Interviewer: The target is the bacterial mRNA interferase MazF, with this sequence: MVKRGDIISAVLPGDYGKPRPVLVVQSDLFDQHPSVTVLPITSHMVDAPLFRLSLDPERTGLNRPSQVMIDKATTIARKRLVQPIGRMPEDDMLRLNRLLAVFMGIVT

The starting antibody Fv is: VH: EVQLQQSGAELVKPGASVKLSCTASGFTITSYNMHWVKQRPEQGLEWIGRIKPKLGITKYDPKFQGKATITADTSSNAAYLQLSSLTSEDTAVYFCARITYLSAYWGQGTLVTVSS VL: DIVLTQSPASLAVSLGQRATISCRASESDDDDDPDYAHWYQQKPGQPPKLLIYRLSKLHSGIPTRFSGSGSRTDFTLTINPVEADDVATYYCQQLFFDFLAFGGGTKLEIK

A model of the two together, with the target as the first chain:
């Protein structure tokens, strides 16, 4: 069962069927919803701490240093999720929650 | 010192299954992706798959789906590779490895010979 | 499926000369960077031995006559000068987000 904080490979719209890592950010209260809201994960590292969260590969299950793209939330059909990769550590999820709330204008 | 100690050579019949072990010392496997790699005689390296023992998450190369099963036991600090429905194509040396973007440590390999 | 194409398949080099081995990925995801590639040396009856990690970084204890370089999907192992102890098979390996790929290998011999 897919849960908030899971790192999963997914086929995003426009990607020619090529799976990419995404972070699930949708509340588990909506786990029966046919869609899922995710943030893309990239290994193209930039110094943008307000909308990039760096991930440690040893703590997440990824093979290489990566960043969550806070500014690129997208909602996809659950069938686009392909394979589990790993999971966000709890402390990283707490930092993610604040960054996402700031980006979405919920808090300052 | 990081070491990966693999189980001994296996001589098995076609259609059987075998389970190979890889025991780690000098580190705890829990936090690492542990990989399995096949090398047939006189041939190159083929990635089979990996497990992240802390998460219990596996990934396999499509060629090994249904052939290979990777498990881990964190209490014994060991990873395992089970091969099913063995054929002569499964005759190979099987390596376990801890591979990160900064390092790679390999076991000594286990020879599996499938012979009637 | 991503394939690492390694060339040449075999190489004969005189002692003291330069050997160059190439590796090319058939495709990459948007985030692929040659920085996530390793080079290994393997002698008969032994496991692979790490030479170069992250494209160009020399692993501890490896002689400086081994070097790695690359750009995008293409990367290269250079051995200069070649010594007798270098007779082995060499493999490139790339780390993707959740899987690995190996090149087909290059057998180095002394002529």
């Amino acid at each position: 069962m897919v849960k908030r904080g899971d790192i999963i490979s997914a086929v995003l719209p426009g990607d020619y069927g090529k799976p990419r890592p995404v972070l699930v950010v949708q509340s588990d209260l909506f786990d029966q919803h046919p869609s899922v809201t995710v943030l893309p994960i990239t290994s193209h590292m930039v110094d943008a701490p307000l909308f990039r969260l760096s991930l440690d590969p040893e703590r997440t299950g990824l093979n290489r240093p990566s960043q969550v793209m806070i500014d690129k939330a997208t909602t996809i059909a659950r069938k686009r999720l392909v394979q589990p990769i790993g999971r966000m550590p709890e402390d990283d999820m707490l930092r993610l929650n604040r960054l996402l709330a700031v980006f979405m204008g919920i808090v300052t | 010192e990081v070491q990966l100690q693999q189980s001994g050579a296996e001589l098995v019949k076609p259609g059987a299954s075998v389970k190979l072990s890889c025991t780690a010392s000098g580190f705890t496997i829990t936090s690492y992706n542990m990989h399995w790699v096949k090398q047939r005689p006189e041939q190159g390296l083929e990635w089979i798959g990996r497990i992240k023992p802390k998460l219990g998450i596996t990934k396999y190369d499509p060629k090994f789906q249904g052939k290979a099963t990777i498990t881990a036991d964190t209490s014994s600090n060991a990873a395992y590779l089970q091969l099913s429905s063995l054929t002569s194509e499964d005759t190979a040396v099987y390596f376990c490895a801890r591979i990160t973007y900064l390092s790679a440590y390999w076991g000594q390999g286990t020879l599996v010979t499938v012979s009637s | 499926d991503i394939v690492l194409t390694q060339s040449p398949a075999s190489l004969a080099v005189s002692l003291g000369q330069r050997a160059t081995i190439s590796c090319r990925a058939s495709e990459s995801d948007d985030d692929d960077d040659p920085d996530y590639a390793h080079w290994y040396q393997q002698k008969p009856g032994q496991p692979p031995k790490l030479l170069i990690y992250r494209l160009s970084k020399l692993h501890s204890g490896i002689p400086t006559r081994f070097s790695g370089s690359g750009s995008r999907t293409d990367f290269t192992l250079t051995i200069n000068p070649v010594e007798a102890d270098d007779v082995a098979t060499y493999y490139c390996q790339q780390l993707f987000f959740d899987f690995l790929a190996f090149g087909g290998g290059t057998k180095l011999e002394i002529k």

Designer: All structures and shifts in binding here are a computer model's predictions, not measurements.

Interviewer: Numbering each chain sequentially, with H: for heavy, L: for light and no prefix for the target, what does H:Y101D do? That CDR-H3 tyrosine rests against P57 and P65.

Designer: Predicted affinity falls, so the starting design remains our reference, the best so far. The aspartate touches R64 and P65 but no longer P57, although H:K52 gains a hydrogen bond to the P57 backbone. Aromatic rings stack well on prolines, and a charge near R64 probably cannot replace that fit.

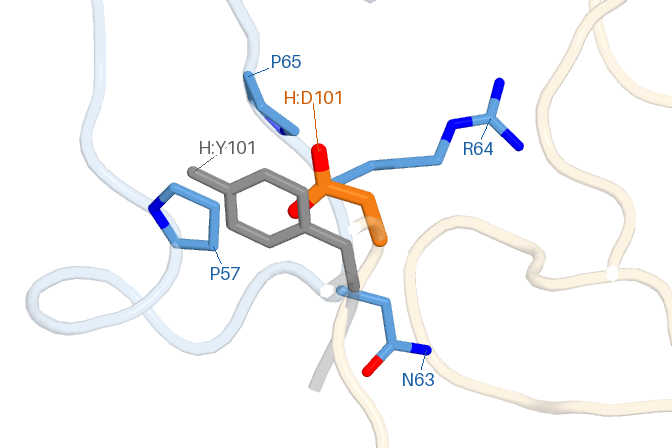
H:Y101D beside P57, R64 and P65, with the old side chain gray, the new one orange and target residues blue. These views use one predicted model apiece and draw its polar contacts as dashes; the description keeps to bonds found in a majority of the models.

Interviewer: What about H:H35N together with L:F97T? The histidine only grazes N63, while the CDR-L3 phenylalanine nestles among P21, T42, S43 and L62.

Designer: That variant is far less likely to bind, by the model. The asparagine has no lasting contact. The threonine preserves backbone hydrogen bonding with N63, but its packing shrinks to P21. Losing the ring's broad coverage is the likely cost, though the two changes are not separated.

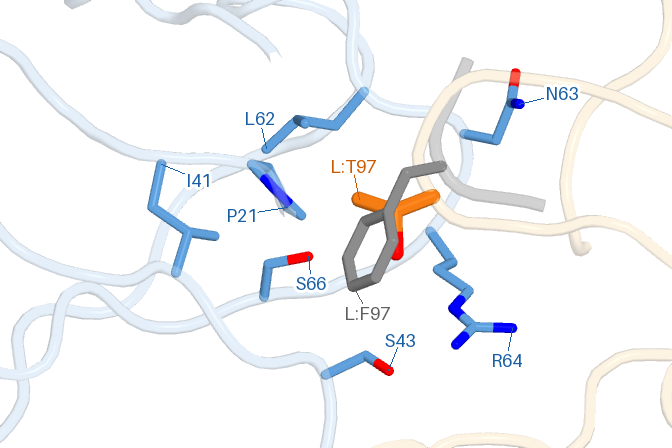
L:F97T with target residues including P21, S43, L62 and N63.

Interviewer: In CDR-L1, L:Y36 lies against R64 and P65. How does L:Y36D fare?

Designer: It is far inferior by the score. The model cannot place this variant reliably, so there are no new contacts to interpret. The tyrosine may supply a surface for the arginine and proline that a short carboxylate lacks.

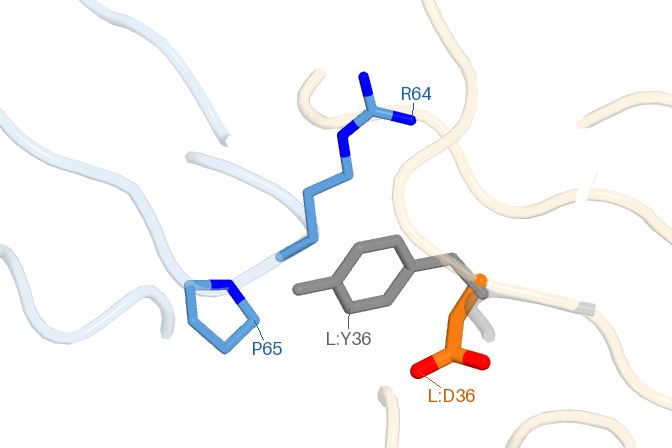
L:Y36D laid onto the reference's pose, near R64 and P65.

Interviewer: Suppose that tyrosine changes through L:Y36R, alongside L:D30N, which replaces an aspartate salt-bridged to R20.

Designer: Predicted affinity falls steeply. The asparagine touches D15 and K18 and bonds to the K18 backbone, but the salt bridge goes. The arginine loses P65 and brings positive charge close to R64. Elsewhere, L:D31 gains a hydrogen bond to S43 and H:T58 loses its bond to Q83. Repulsion and the missing ring are plausible causes, but either change could contribute.

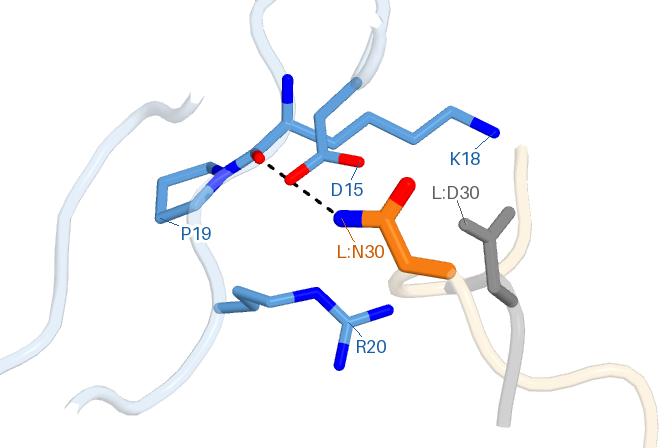
L:D30N beside D15, K18, P19 and R20.

Interviewer: H:N33, in CDR-H1, hydrogen-bonds to N63 and the backbone of G61. What happens with H:N33S?

Designer: By the model, it is less likely to bind. Serine makes no stable contact, probably because it is too short to reach those partners. CDR-H2 contacts shift too: H:K52 trades the E58 backbone for those of G61 and I85, H:R50 loses its bond to I85, and H:L55 leaves R87.

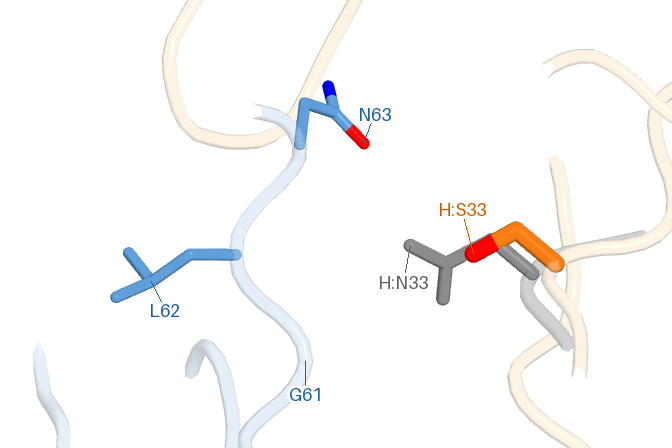
H:N33S next to G61, L62 and N63.

Interviewer: And H:S31N, where the serine just brushes E58?

Designer: Predicted affinity is about level, and the reference stands. The asparagine is equally peripheral, which may explain the tolerance. L:D33 picks up a hydrogen bond to T42 and L:P34 meets S43, without evident benefit.

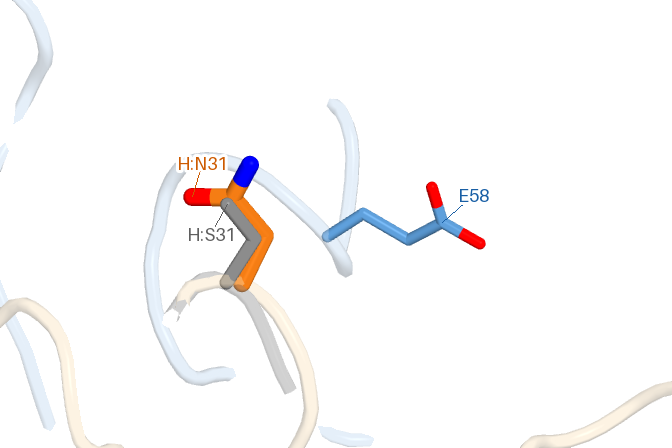
H:S31N near E58.

Interviewer: Back at the tyrosine on P57 and P65, what does H:Y101S give?

Designer: A large fall in predicted affinity. Serine only skims N63 and P65, while H:K52 again bonds to the P57 backbone. As with aspartate, the likely loss is the ring's packing across the prolines.

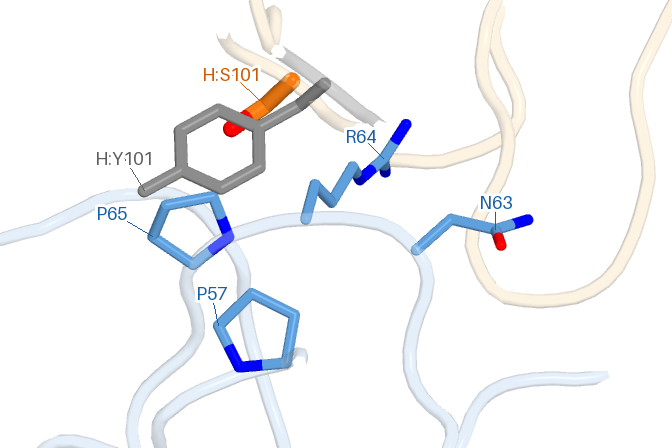
H:Y101S with P57, N63, R64 and P65.

Interviewer: Consider H:L55F with L:L95Q. The CDR-H2 leucine covers G86 and R87, and the CDR-L3 leucine touches N63 while its backbone bonds to R64.

Designer: The pair is inferior by the score. Phenylalanine keeps the old contacts and adds T60. Glutamine retains the bond to R64 but stops packing against N63, and L:F99 loses its backbone bond to N63. A looser fit around that asparagine may be responsible, although I cannot clear the phenylalanine.

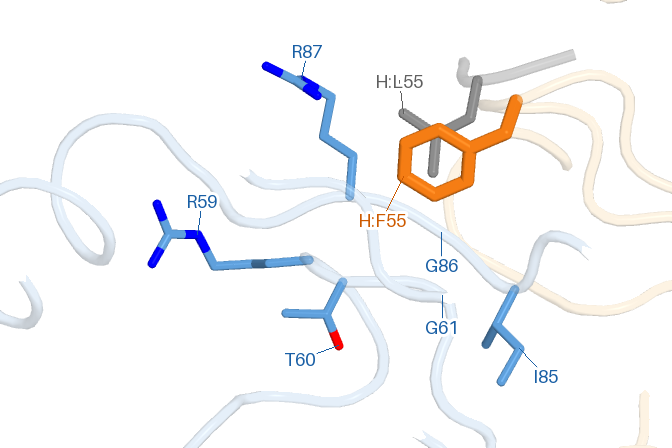
H:L55F among target residues including T60, G86 and R87.

Interviewer: What if the tyrosine against R64 and P65 becomes a neutral amide, L:Y36Q?

Designer: Predicted affinity falls, though less than with aspartate. Glutamine still reaches R64 but misses P65. Together, the variants here suggest that a broad ring covering both residues suits the site better than these polar or charged replacements.

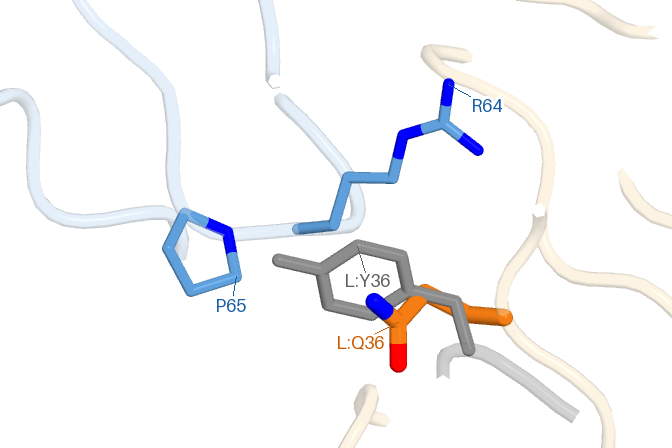
L:Y36Q beside R64 and P65.

Interviewer: How about H:L55R alone, at the leucine covering G86 and R87?

Designer: The model makes it less likely to bind. The arginine touches R87 but gives up G86, and it puts like charges close together. Those costs apparently outweigh a new salt bridge between L:E27 and K18.

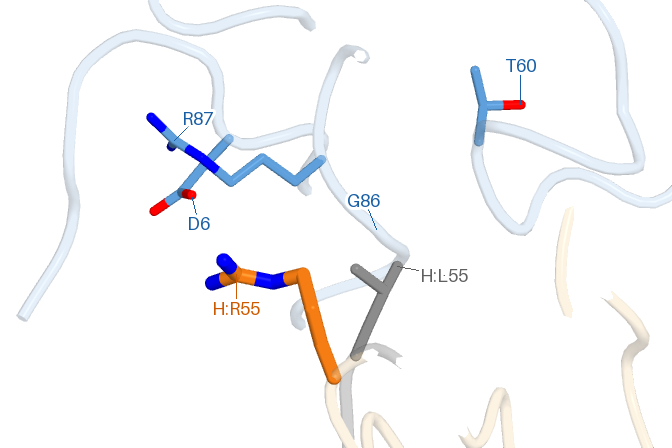
H:L55R with D6, T60, G86 and R87.

Interviewer: Take H:T100P plus L:F99L. The CDR-H3 threonine hardly reaches E58, and the CDR-L3 phenylalanine bonds to N63 through its backbone.

Designer: By the score, this variant is far inferior. No dependable arrangement of the complex emerges, so contacts cannot explain it. Proline might distort its loop, or leucine might support CDR-L3 poorly, but both ideas are conjecture.

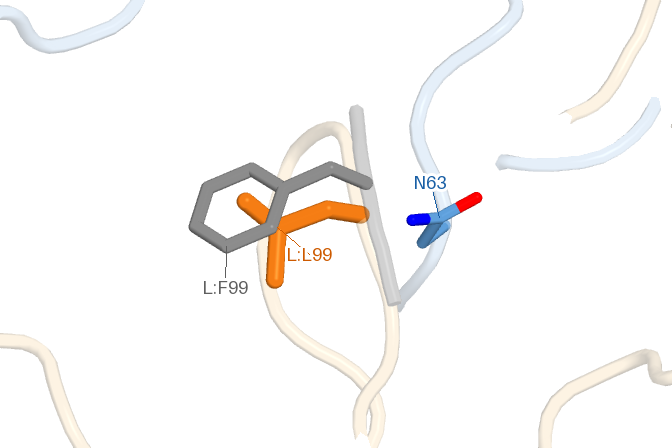
L:F99L near N63.

Interviewer: L:A37, in CDR-L1, has no consistent contact with the target. What comes of L:A37L?

Designer: It is about as likely to bind, by the model, so we still keep the starting design. Leucine also stays off the target. H:K52 gains a bond to the P57 backbone, while H:L55 loses R87 and L:F99 loses its bond to N63. That last bond therefore seems dispensable by itself.

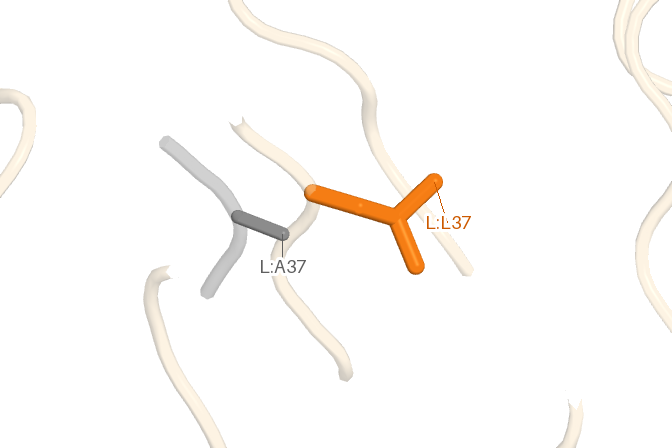
L:A37L, with no target residue close enough to be drawn.

Interviewer: What about L:D30I with L:F99Y? The aspartate pairs with R20, and the phenylalanine has that backbone bond to N63.

Designer: Predicted affinity rises sharply, and this variant becomes the reference. Isoleucine lies against D15, K18 and R20, tyrosine keeps the backbone bond, and L:D31 gains a hydrogen bond to S43. Lysine and arginine have long hydrocarbon stems, so a nonpolar side chain may fit well even in this charged patch. Still, neither change is tested alone, and the credit belongs to the pair.

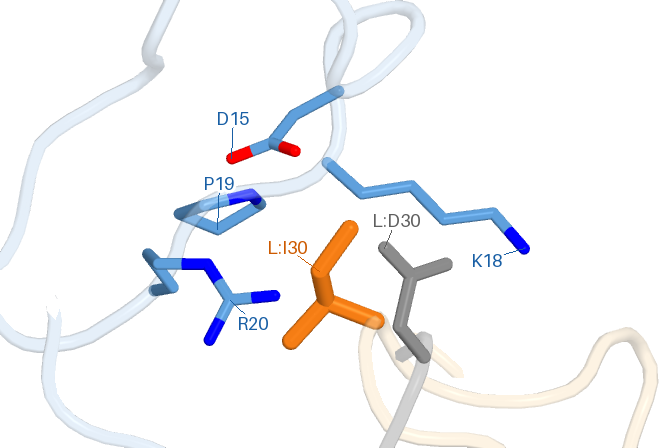
L:D30I beside D15, K18, P19 and R20.

Interviewer: On that reference, how do H:R50K and L:F96Y fare? The arginine bonds to the I85 backbone, and the phenylalanine's backbone bonds to N63.

Designer: They roughly tie with it by the score and are not carried forward. Lysine loses the bond and only brushes G61 and I85, while tyrosine preserves the link to N63. Perhaps the arginine's bond matters little, or the two changes offset each other.

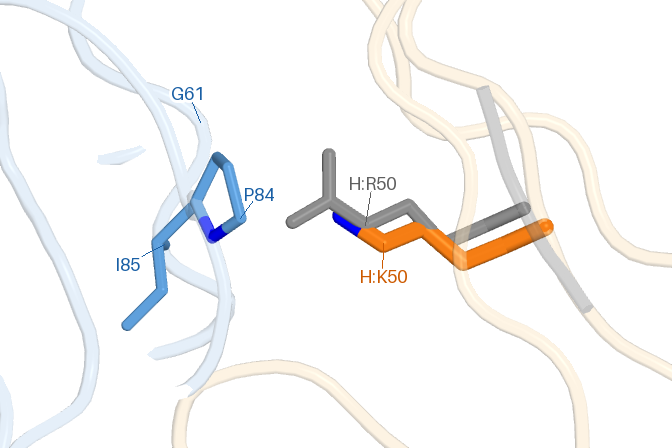
H:R50K near G61, P84 and I85.

Interviewer: In CDR-H2, H:K52 bonds to the E58 backbone and leans on G61. What does H:K52Y do?

Designer: It is more likely to bind, by the model, and joins the reference. The tyrosine gives up the E58 bond and settles against T60 and G61, while H:Y32 gains a hydrogen bond to E58. Glycine leaves the backbone accessible, which probably suits a flat ring.

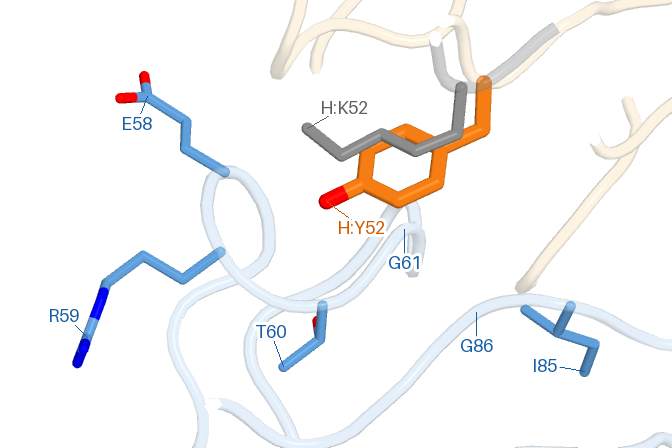
H:K52Y with target residues including E58, T60 and G61.

Interviewer: With that in place, what about H:Y101G, at the tyrosine on P57 and P65?

Designer: It is inferior by the score, so the tyrosine stays. Glycine makes only glancing contact with N63, and L:D31 loses a hydrogen bond to S43. Once more, the probable cost is removing the ring from the prolines.

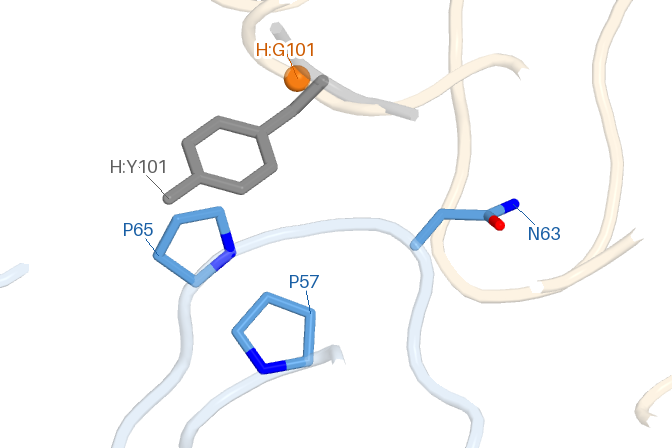
H:Y101G beside P57, N63 and P65.

Interviewer: Which design is best overall?

Designer: The one carrying H:K52Y, L:D30I and L:F99Y, with predicted affinity far above the start: VH: EVQLQQSGAELVKPGASVKLSCTASGFTITSYNMHWVKQRPEQGLEWIGRIYPKLGITKYDPKFQGKATITADTSSNAAYLQLSSLTSEDTAVYFCARITYLSAYWGQGTLVTVSS VL: DIVLTQSPASLAVSLGQRATISCRASESDIDDDPDYAHWYQQKPGQPPKLLIYRLSKLHSGIPTRFSGSGSRTDFTLTINPVEADDVATYYCQQLFFDYLAFGGGTKLEIK

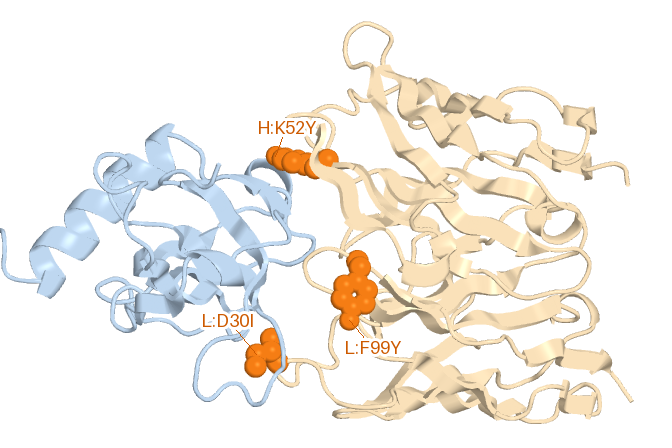
The final complex, with the target pale blue, the binder pale orange and the side chains from H:K52Y, L:D30I and L:F99Y as orange spheres.

Interviewer: So what does this target want from a binder?

Designer: The predictions favor aromatic rings along the stretch from P57 to P65: H:Y101 on the prolines, L:Y36 on R64 and P65, and H:Y52 on T60 and G61. L:F97 probably belongs with them, covering P21, T42, S43 and L62, though its evidence comes from a paired change. Around N63, they favor the amide of H:N33 and close contact with CDR-L3, largely through its backbone.

At G86 and R87, the modelled preference is for leucine over arginine at H:55. Isoleucine at L:30 is favored together with tyrosine at L:99, and in the final model the neighboring L:D29 and L:D31 supply salt bridges to R64 and R20, respectively. The predictions argue against shrinking the central rings, shortening H:N33, or placing positive charge beside R87 and probably R64.